# A nanobody interface with beta-hydroxyacyl-ACP dehydratase

The target was beta-hydroxyacyl-ACP dehydratase from Gammaproteobacteria.

Target sequence: MDFRVPADHPSLPGHFPGRPVVPGVVLLDRVLEAIEAEGAPVGALRLPQAKFLRPLLPEETARIELQTQERRWRFRIFRGDELIASGEVAAE

Starting nanobody (VHH), numbered sequentially rather than by an antibody scheme: QVQLVESGGGLVQAGGSLRLSCAASGFTPSLNLMAWFRRAPGKEREFVAAISLSERLTFYTDSVKGRFTISRDHAKNTVSLQMNSLRPEDTAVYYCAADNGMQIRNGFEDFAYWGQGTRVTVSA

Backbone model:
């Protein structure tokens, strides 16, 4: 799934002054959208684990890749060929 | 400087309900994650529930799932915790917490802003 966070997104004020960066919780919200788009209702989640390797700036295009195994989703987020985040989301 | 003020604590019988509220004031950047923690007498503070700015991401500790509901009101910059089917083991001081939300890690262990707490006592 490709996505972009607009420069006026409500998560950005104060994050960070003069240097807006997309918060990790927003990236995770996009991962959940991608999982639901595959037709699996997620329901209750266990606490996710994620690594945020590089910042994503507003208006940059990112791509989510999912690997689904039963009630677990491994995800990777790319900007072009560059890995910017990865982790795992698991349903209860 | 962000200040968090909890309200709604009190004494309630087992099986009863309470609604806690937390208002943010002062300097307020986007609070991308807000949460409730609690500390029972003689125990370490523990995570209870968290909610993201979008409200899409909610997390609960296992012992409160199905009984507690976290919500937030962006117009009032508040977070609430509806606590139903209360048990004596829910007795604790409940703390509101908030953060910029860069990190979702195991247990939400380190929040930037904390309230002073509101006492909840559940009698048998």
């Amino acid at each position: 799934m490709d996505f972009r966070v607009p420069a006026d997104h409500p998560s950005l004020p104060g994050h960070f002054p003069g240097r807006p960066v997309v918060p990790g919780v927003v990236l995770l919200d996009r991962v959940l959208e991608a999982i639901e788009a595959e037709g699996a209702p997620v329901g209750a989640l266990r606490l996710p684990q994620a690594k945020f390797l590089r910042p994503l700036l507003p208006e940059e295009t990112a791509r989510i890749e999912l690997q689904t195994q039963e009630r677990r989703w491994r995800f990777r987020i790319f900007r072009g060929d560059e890995l910017i985040a990865s982790g795992e989301v698991a349903a209860e | 400087q962000v200040q968090l003020v909890e309200s709604g604590g009190g004494l309630v019988q087992a099986g009863g309900s309470l609604r806690l509220s937390c208002a943010a004031s002062g300097f307020t950047p986007s609070l991308n994650l807000m949460a409730w923690f609690r500390r029972a007498p003689g125990k370490e503070r523990e995570f209870v529930a968290a909610i993201s700015l979008s409200e899409r991401l909610t997390f609960y500790t296992d012992s409160v799932k199905g009984r507690f509901t976290i919500s937030r009101d962006h117009a009032k910059n508040t977070v609430s915790l509806q606590m139903n089917s209360l048990r004596p083991e829910d007795t604790a001081v409940y703390y509101c917490a908030a953060d910029n939300g860069m990190q979702i890690r195991n247990g939400f262990e380190d929040f930037a802003y904390w309230g002073q707490g509101t006492r909840v006592t559940v009698s048998a």

All structures and binding outcomes described here came from computation, not from experimental measurement.

## The target's Pro23 loop and the adjoining helix

The first variant, Met102→Val in the binder's CDR3, ranked lower than the starting design, which stayed the reference (the best design so far, on which each variant was built). Met102 had rested against target Pro23. With valine, the binder could not be placed reliably, so there were no new contacts to compare. A short side chain that branches next to the backbone may have lost methionine's reach without supplying another interaction.

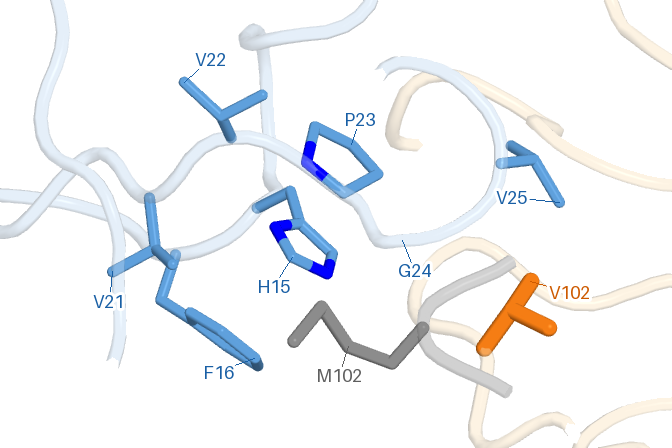
Met102→Val, with the old side chain in gray, the new one in orange, and target residues including His15, Phe16 and Pro23 in blue. These views use one predicted model apiece and draw its polar contacts as dashes; the discussion ignores those that don't recur across predictions.

Leu57→Ala in CDR2 was predicted to diminish binding and was not kept. Leu57 had lain along a target helix, touching Leu28, Asp29 and Leu32, whereas the alanine variant had no dependable binding geometry. Alanine's methyl group probably covered too little of the nonpolar surface offered by those target leucines.

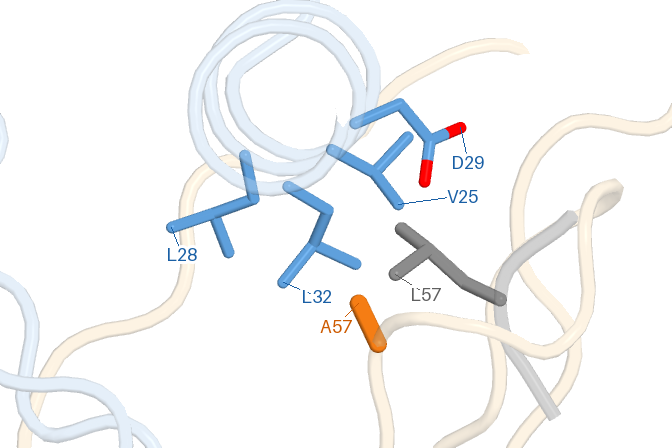
Leu57→Ala beside target Val25, Leu28, Asp29 and Leu32.

With Met102→His in CDR3, computed binding went up, and this variant became the reference. In place of methionine's contact with target Pro23, the histidine hydrogen-bonded to target His15, packed against His15 and Phe16, and made a backbone-to-backbone hydrogen bond with Gly24. Elsewhere, binder Gly101 gained a backbone hydrogen bond to target Gly24, binder Phe59 reached target Leu45, and framework Lys65 met target Glu92. A compact ring able both to pack and to hydrogen-bond seemed well matched to this partly aromatic, partly polar site.

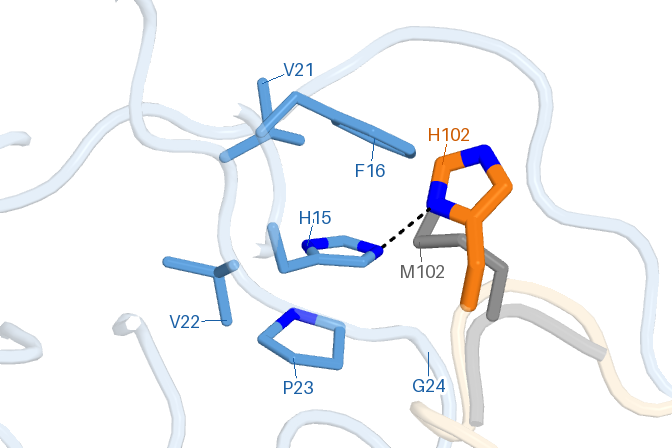
Met102→His among target His15, Phe16, Pro23 and Gly24.

## The target's Pro10–Phe16 loop, Asp29 and Leu47

Ser30→Gly in CDR1 ranked far lower than the reference. Ser30 had hydrogen-bonded to the backbone of target Pro10, touched Ser11 and shared a main-chain hydrogen bond with Pro13. The glycine variant gave no trustworthy model of the complex. Glycine removes the hydroxyl and makes the backbone more flexible, and either change could have loosened CDR1's hold on this target loop.

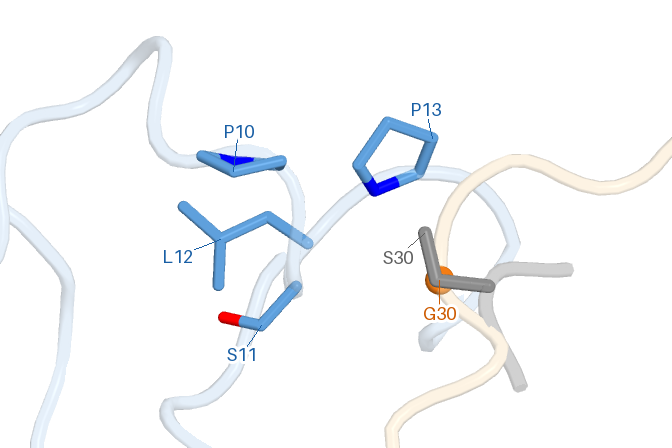
Ser30→Gly next to target Pro10, Ser11, Leu12 and Pro13.

The CDR3 substitution Phe108→Pro was superior by the score and was carried forward. Phe108 had packed against target Leu47 and Pro48, while the proline made no persistent contact with the target. Binder Asn32 gained a contact with target Val25, and binder Arg56 with target Leu32. Binder Leu57 moved from target Leu28 and Asp29 to Pro48, and framework Phe47 lost touch with target Leu47. These exchanges did not clearly explain the gain, although proline may have helped indirectly by restricting the shape of CDR3.

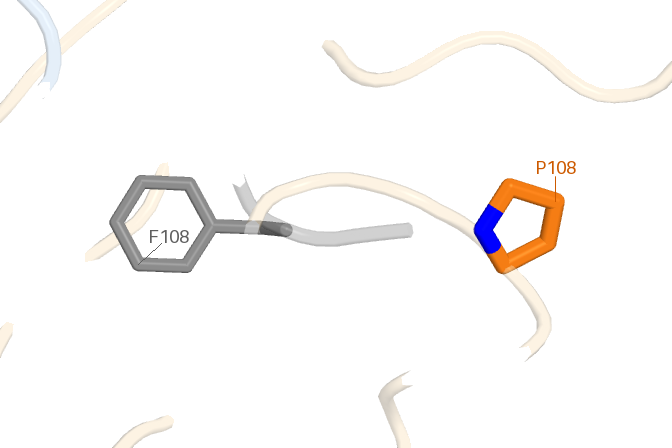
Phe108→Pro, with the old binder laid onto the new pose and no target residue close enough to be drawn.

Computed binding went down sharply with Ser52→Glu in CDR2. The serine had only grazed target Val25 and Asp29, and with glutamate the binder's position became uncertain. A longer, negatively charged side chain would plausibly be both crowded there and repelled by Asp29. A residue that makes little contact may still need to be small.

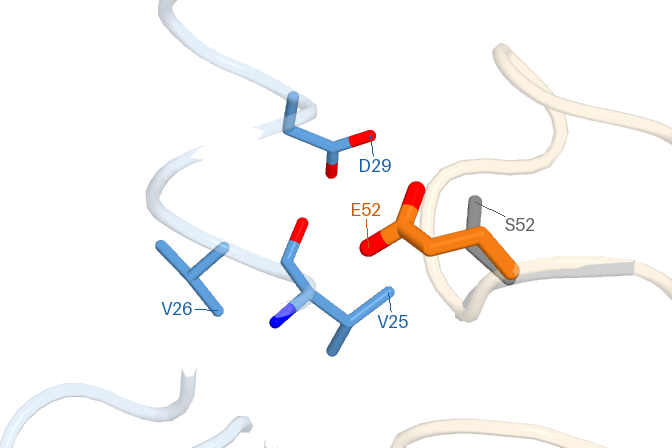
Ser52→Glu near target Val25, Val26 and Asp29, with the variant laid onto the earlier design's pose.

Ser30→Asp in CDR1 and Gly101→Trp in CDR3, made together, were far inferior by the score. In the reference, Ser30 hydrogen-bonded to the target backbone at Pro10 and Pro13, and the main chain of Gly101 bonded to that of target Gly24 and Val25. No reliable complex emerged for the variant. Aspartate normally cannot donate a side-chain hydrogen bond as serine does, and tryptophan could have obstructed the close approach of the backbones, but the two effects could not be separated.

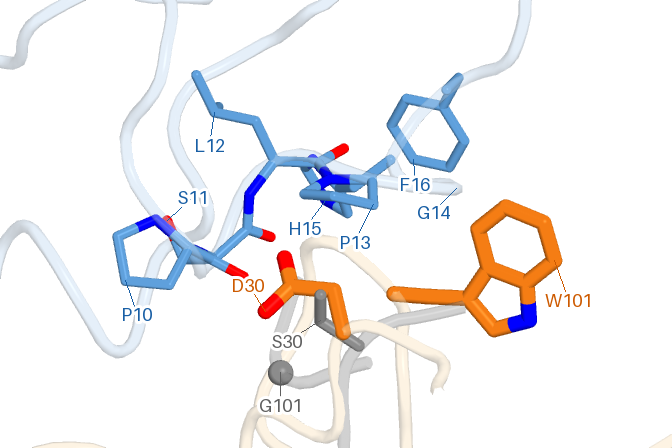
Ser30→Asp and Gly101→Trp, laid onto the earlier design's pose, with target residues Pro10 through Phe16.

A variant combining Arg56→Asn in CDR2 with His102→Thr in CDR3 was predicted to diminish binding greatly. Arg56 had stretched across target Asp29, Leu32 and Glu33 and formed a salt bridge with Glu36, while His102 had engaged target His15, Phe16 and Gly24. The new complex was too uncertain for its contacts to be read. Asparagine lacks the length and charge that suit arginine to an acidic helix, though this pair alone could not show which substitution mattered more.

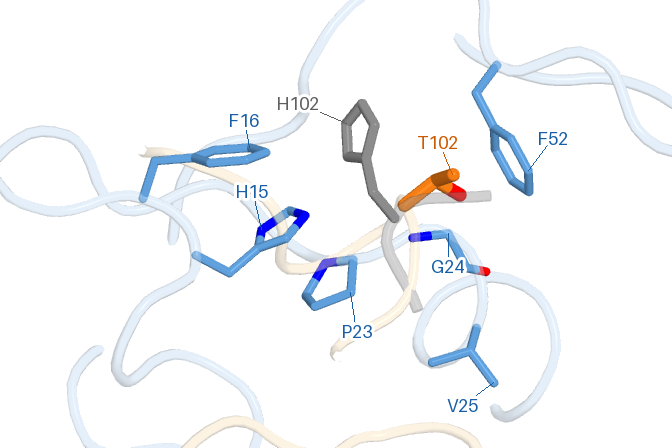
His102→Thr from the paired variant, laid onto the earlier design's pose, near target His15, Phe16, Pro23 and Gly24.

On its own, His102→Thr ranked lower than the reference. Threonine kept the hydrogen bond and packing with target His15 and the backbone bond to Gly24, but no longer touched Phe16. Hydrogen bonding alone therefore seemed unable to replace the histidine ring. The loss was milder than that of the paired variant, which suggested that Arg56→Asn had added to the damage there.

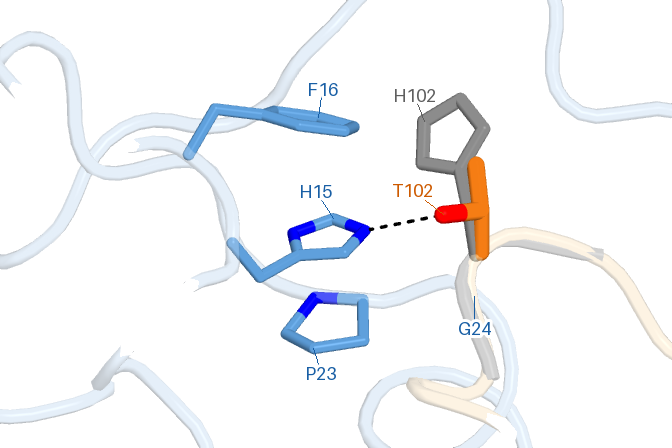
His102→Thr alone, beside target His15, Phe16, Pro23 and Gly24.

## The target's Leu47–Pro48 patch and His15 site

Asn106→Phe in CDR3 was predicted to boost binding, and the variant became the reference. Both the old and the new side chain touched target Leu47, but a phenyl ring is probably a better partner for leucine than a polar amide is. Binder Arg56 also gained a salt bridge with target Asp29 while losing Leu32, and binder Leu57 returned from target Pro48 to Leu28 and Asp29. Binder Asn32 gave up its contact with target Val25. Part of the benefit may thus have come from how CDR2 settled on the helix.

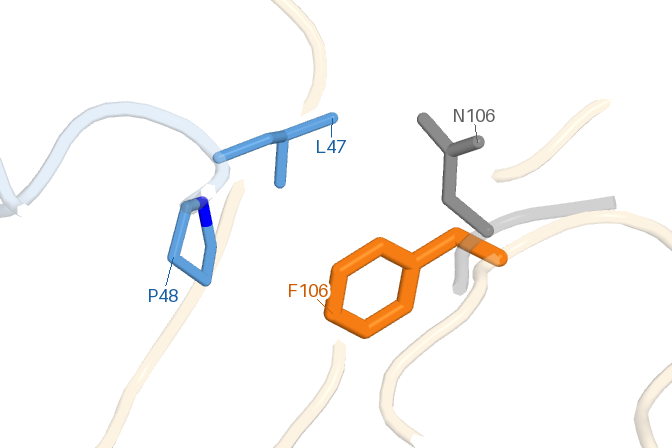
Asn106→Phe beside target Leu47 and Pro48.

Phe59→Val in CDR2 left computed binding essentially unchanged, so the reference kept its phenylalanine. The ring had covered target Leu47 and Pro48, whereas valine reached only Leu47. Binder Thr58 gained a backbone hydrogen bond with target Leu45, binder Tyr60 met target Ala44, and binder Arg56 regained target Leu32, while binder Leu57 lost target Asp29. The new contacts may have offset the smaller side chain.

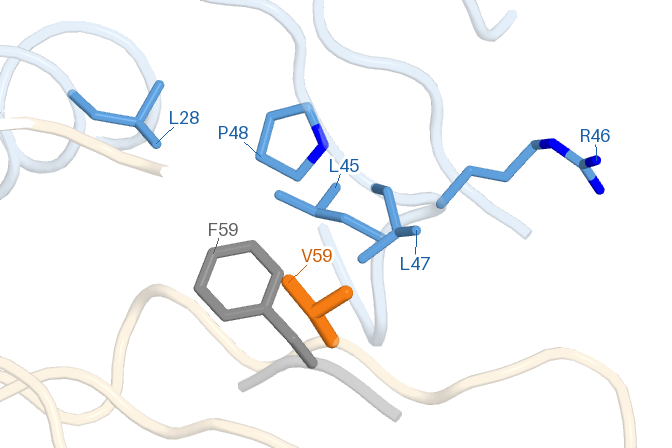
Phe59→Val with target Leu28, Leu45, Arg46, Leu47 and Pro48.

His102→Tyr in CDR3 was inferior by the score. Tyrosine preserved the packing against target His15 and Phe16 and the backbone bond to Gly24, and it also reached Val21. It did not, however, hydrogen-bond to His15. Broader packing by a larger ring apparently did not make up for that polar interaction.

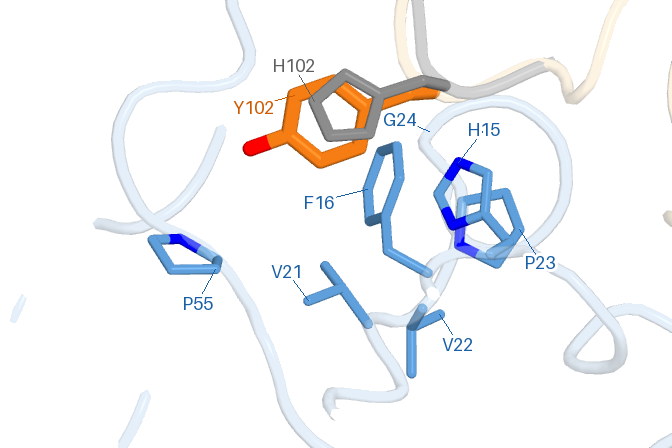
His102→Tyr among target His15, Phe16, Val21 and Gly24.

## The target's Pro10 edge and the surface around Val25 and Phe52

With Leu53→Val in CDR2, computed binding went down. Leu53 had leaned on target Pro10 and Ser11, and valine held no consistent contact with the target. Being one carbon shorter, it probably could not span the distance to this loop.

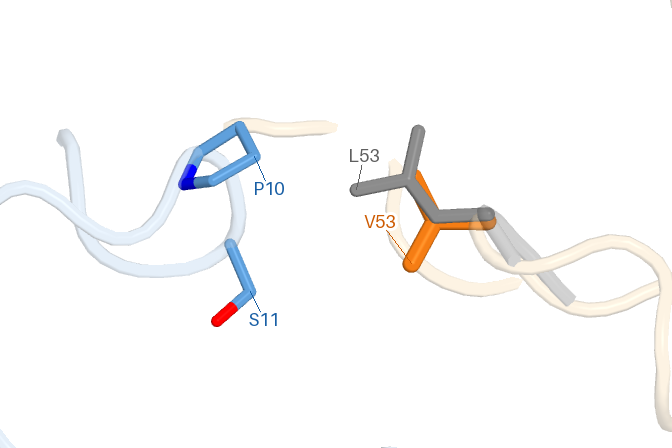
Leu53→Val near target Pro10 and Ser11.

The CDR3 pair Gly101→Trp and Ile104→Trp ranked far below the reference. Gly101 had made backbone hydrogen bonds with target Gly24 and Val25, and Ile104 had nestled among target Gly24, Val25, Leu28 and Phe52. The prediction did not settle on a bound arrangement for the variant. Two bulky indole rings likely overfilled this closely fitted region, although neither substitution was tested alone.

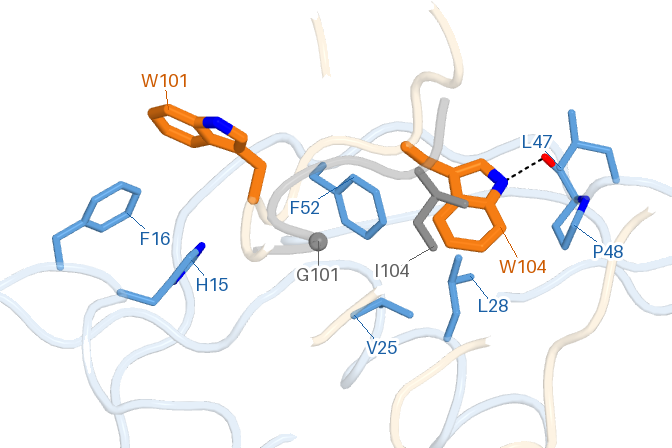
Gly101→Trp and Ile104→Trp with target residues including His15, Phe16, Val25, Leu28 and Phe52.

Leu53→Arg in CDR2 together with Ile104→Val in CDR3 ranked higher, and both substitutions entered the reference. Arg53 kept leucine's contact with target Pro10 but not with Ser11. Val104 remained against target Val25, Leu28 and Phe52 but no longer touched Gly24. The contacts did not account for the improvement, and neither substitution could be credited separately. They did suggest that a long side chain at binder position 53 could still reach the loop, and that valine was large enough for the nonpolar site.

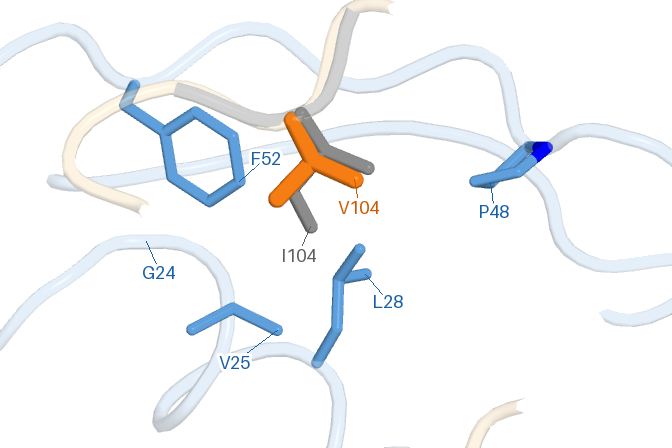
Ile104→Val from the paired variant, among target Gly24, Val25, Leu28, Pro48 and Phe52.

## The target's loops at Leu47–Pro48 and Pro13–Phe16

Phe59→Tyr in CDR2 was predicted to diminish binding by a wide margin. Phe59 had sat against target Leu47 and Pro48, and the tyrosine variant could not be positioned with any certainty. The added hydroxyl may have clashed or been buried without a hydrogen-bonding partner. Given the neutral result for valine, this position seemed to accept a smaller nonpolar group more readily than a longer, more polar one.

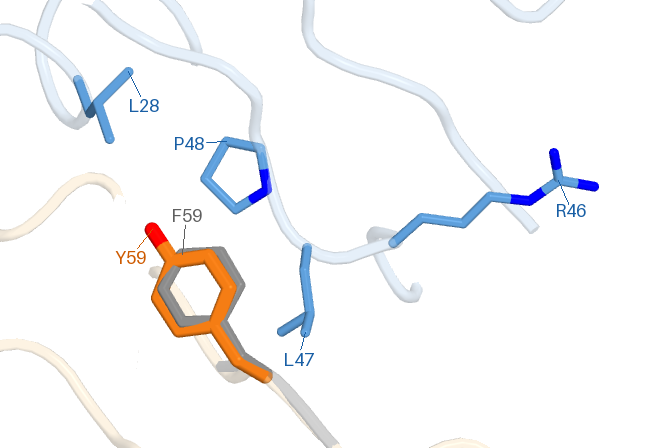
Phe59→Tyr, laid onto the earlier design's pose, beside target Leu28, Arg46, Leu47 and Pro48.

The variant carrying Phe106→Ile in CDR3 was far inferior by the score. By this stage Phe106 contacted both Leu47 and Pro48 of the target, while isoleucine yielded no credible placement of the binder. Hydrophobicity alone was apparently insufficient. A flat ring may have fitted this patch, or the shape of CDR3, in a way that a β-branched side chain could not.

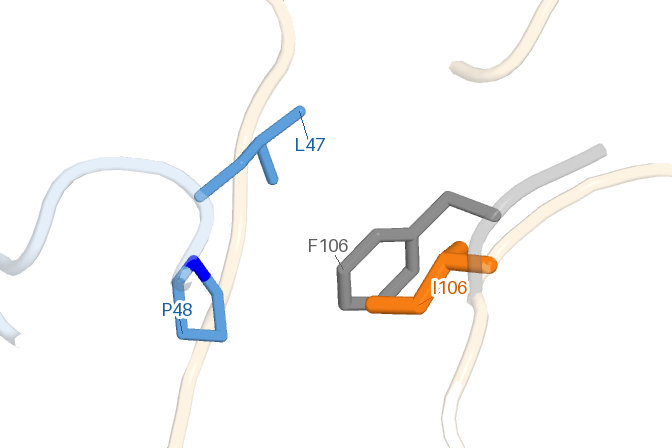
Phe106→Ile, laid onto the earlier design's pose, next to target Leu47 and Pro48.

His102→Ala in CDR3 sent computed binding down. Alanine still touched target His15 and kept the backbone bond to Gly24, but it lost both the hydrogen bond to His15 and the packing against Phe16. Together with the threonine and tyrosine variants, this suggested that histidine's advantage lay in providing both interactions at once.

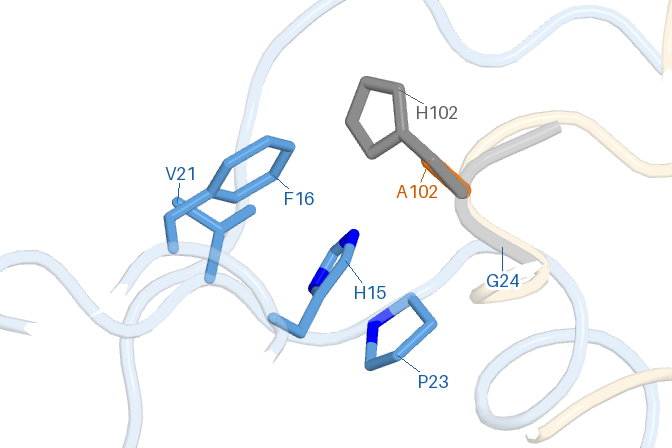
His102→Ala with target His15, Phe16, Val21, Pro23 and Gly24.

Pro29→Asn in CDR1 ranked about level with the reference and was not adopted. Proline had only brushed target Pro13 and Gly14, whereas asparagine packed against Pro13, as did binder Phe27. Meanwhile, binder Ser30 gained a contact with target Gly14 but lost its hydrogen bonds to Pro10 and Pro13 and its contact with Ser11. CDR1 appeared to have traded one way of holding this loop for another of similar value.

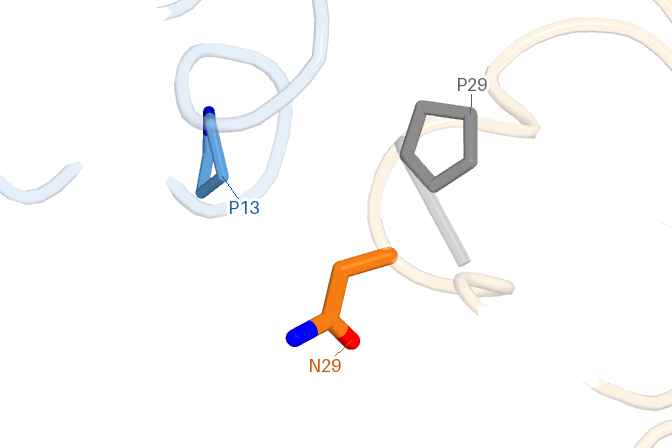
Pro29→Asn near target Pro13, with the old binder laid onto the new pose.

## The interface as a whole

The best design overall carried Leu53→Arg, Met102→His, Ile104→Val, Asn106→Phe and Phe108→Pro. It ranked far higher than the starting design, and its interface was predicted with confidence.

Final sequence: QVQLVESGGGLVQAGGSLRLSCAASGFTPSLNLMAWFRRAPGKEREFVAAISRSERLTFYTDSVKGRFTISRDHAKNTVSLQMNSLRPEDTAVYYCAADNGHQVRFGPEDFAYWGQGTRVTVSA

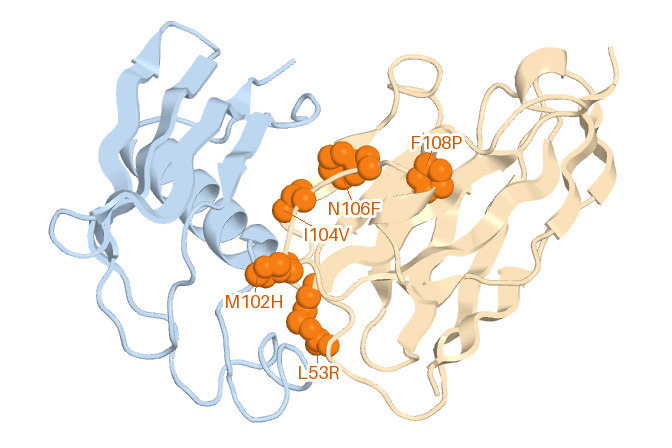
The whole final complex, with the target in pale blue, the binder in pale orange and the side chains that differ from the start as orange spheres.

In CDR3, the predictions favored a backbone lying close against target Gly24 and Val25, with glycine at binder position 101. Histidine was preferred at 102, where it hydrogen-bonded to target His15 and packed against Phe16. A modest aliphatic side chain at binder position 104 covered target Val25, Leu28 and Phe52. The target's Leu47–Pro48 patch was best served by phenylalanine at binder position 106 and a nonpolar residue, phenylalanine or valine, at 59. Proline was favored over phenylalanine at 108 despite making no lasting contact.

Along the target helix, the favored design set binder Leu57 against target Leu28 and Leu32, and the long, positive Arg56 in salt bridges with target Asp29 and Glu36. Binder Ser30 and Asn32 hydrogen-bonded to the backbone of the target's Pro10–Pro13 stretch, and a long side chain at binder position 53 reached target Pro10. The final model also paired binder Ser54 with target Asp29 and framework Lys65 with target Glu92, although these binder positions, like Asn32, were never varied.

The predictions disfavored shortening binder Leu57 to alanine or Leu53 to valine, replacing Ser30 with glycine, and placing glutamate at 52 near target Asp29. They also went against tyrosine at binder position 59, isoleucine at 106 and every alternative to histidine tried at 102. Tryptophan at 101 or 104, aspartate at 30 and asparagine at 56 appeared only in pairs that ranked far lower, so the case against each of them individually was less certain.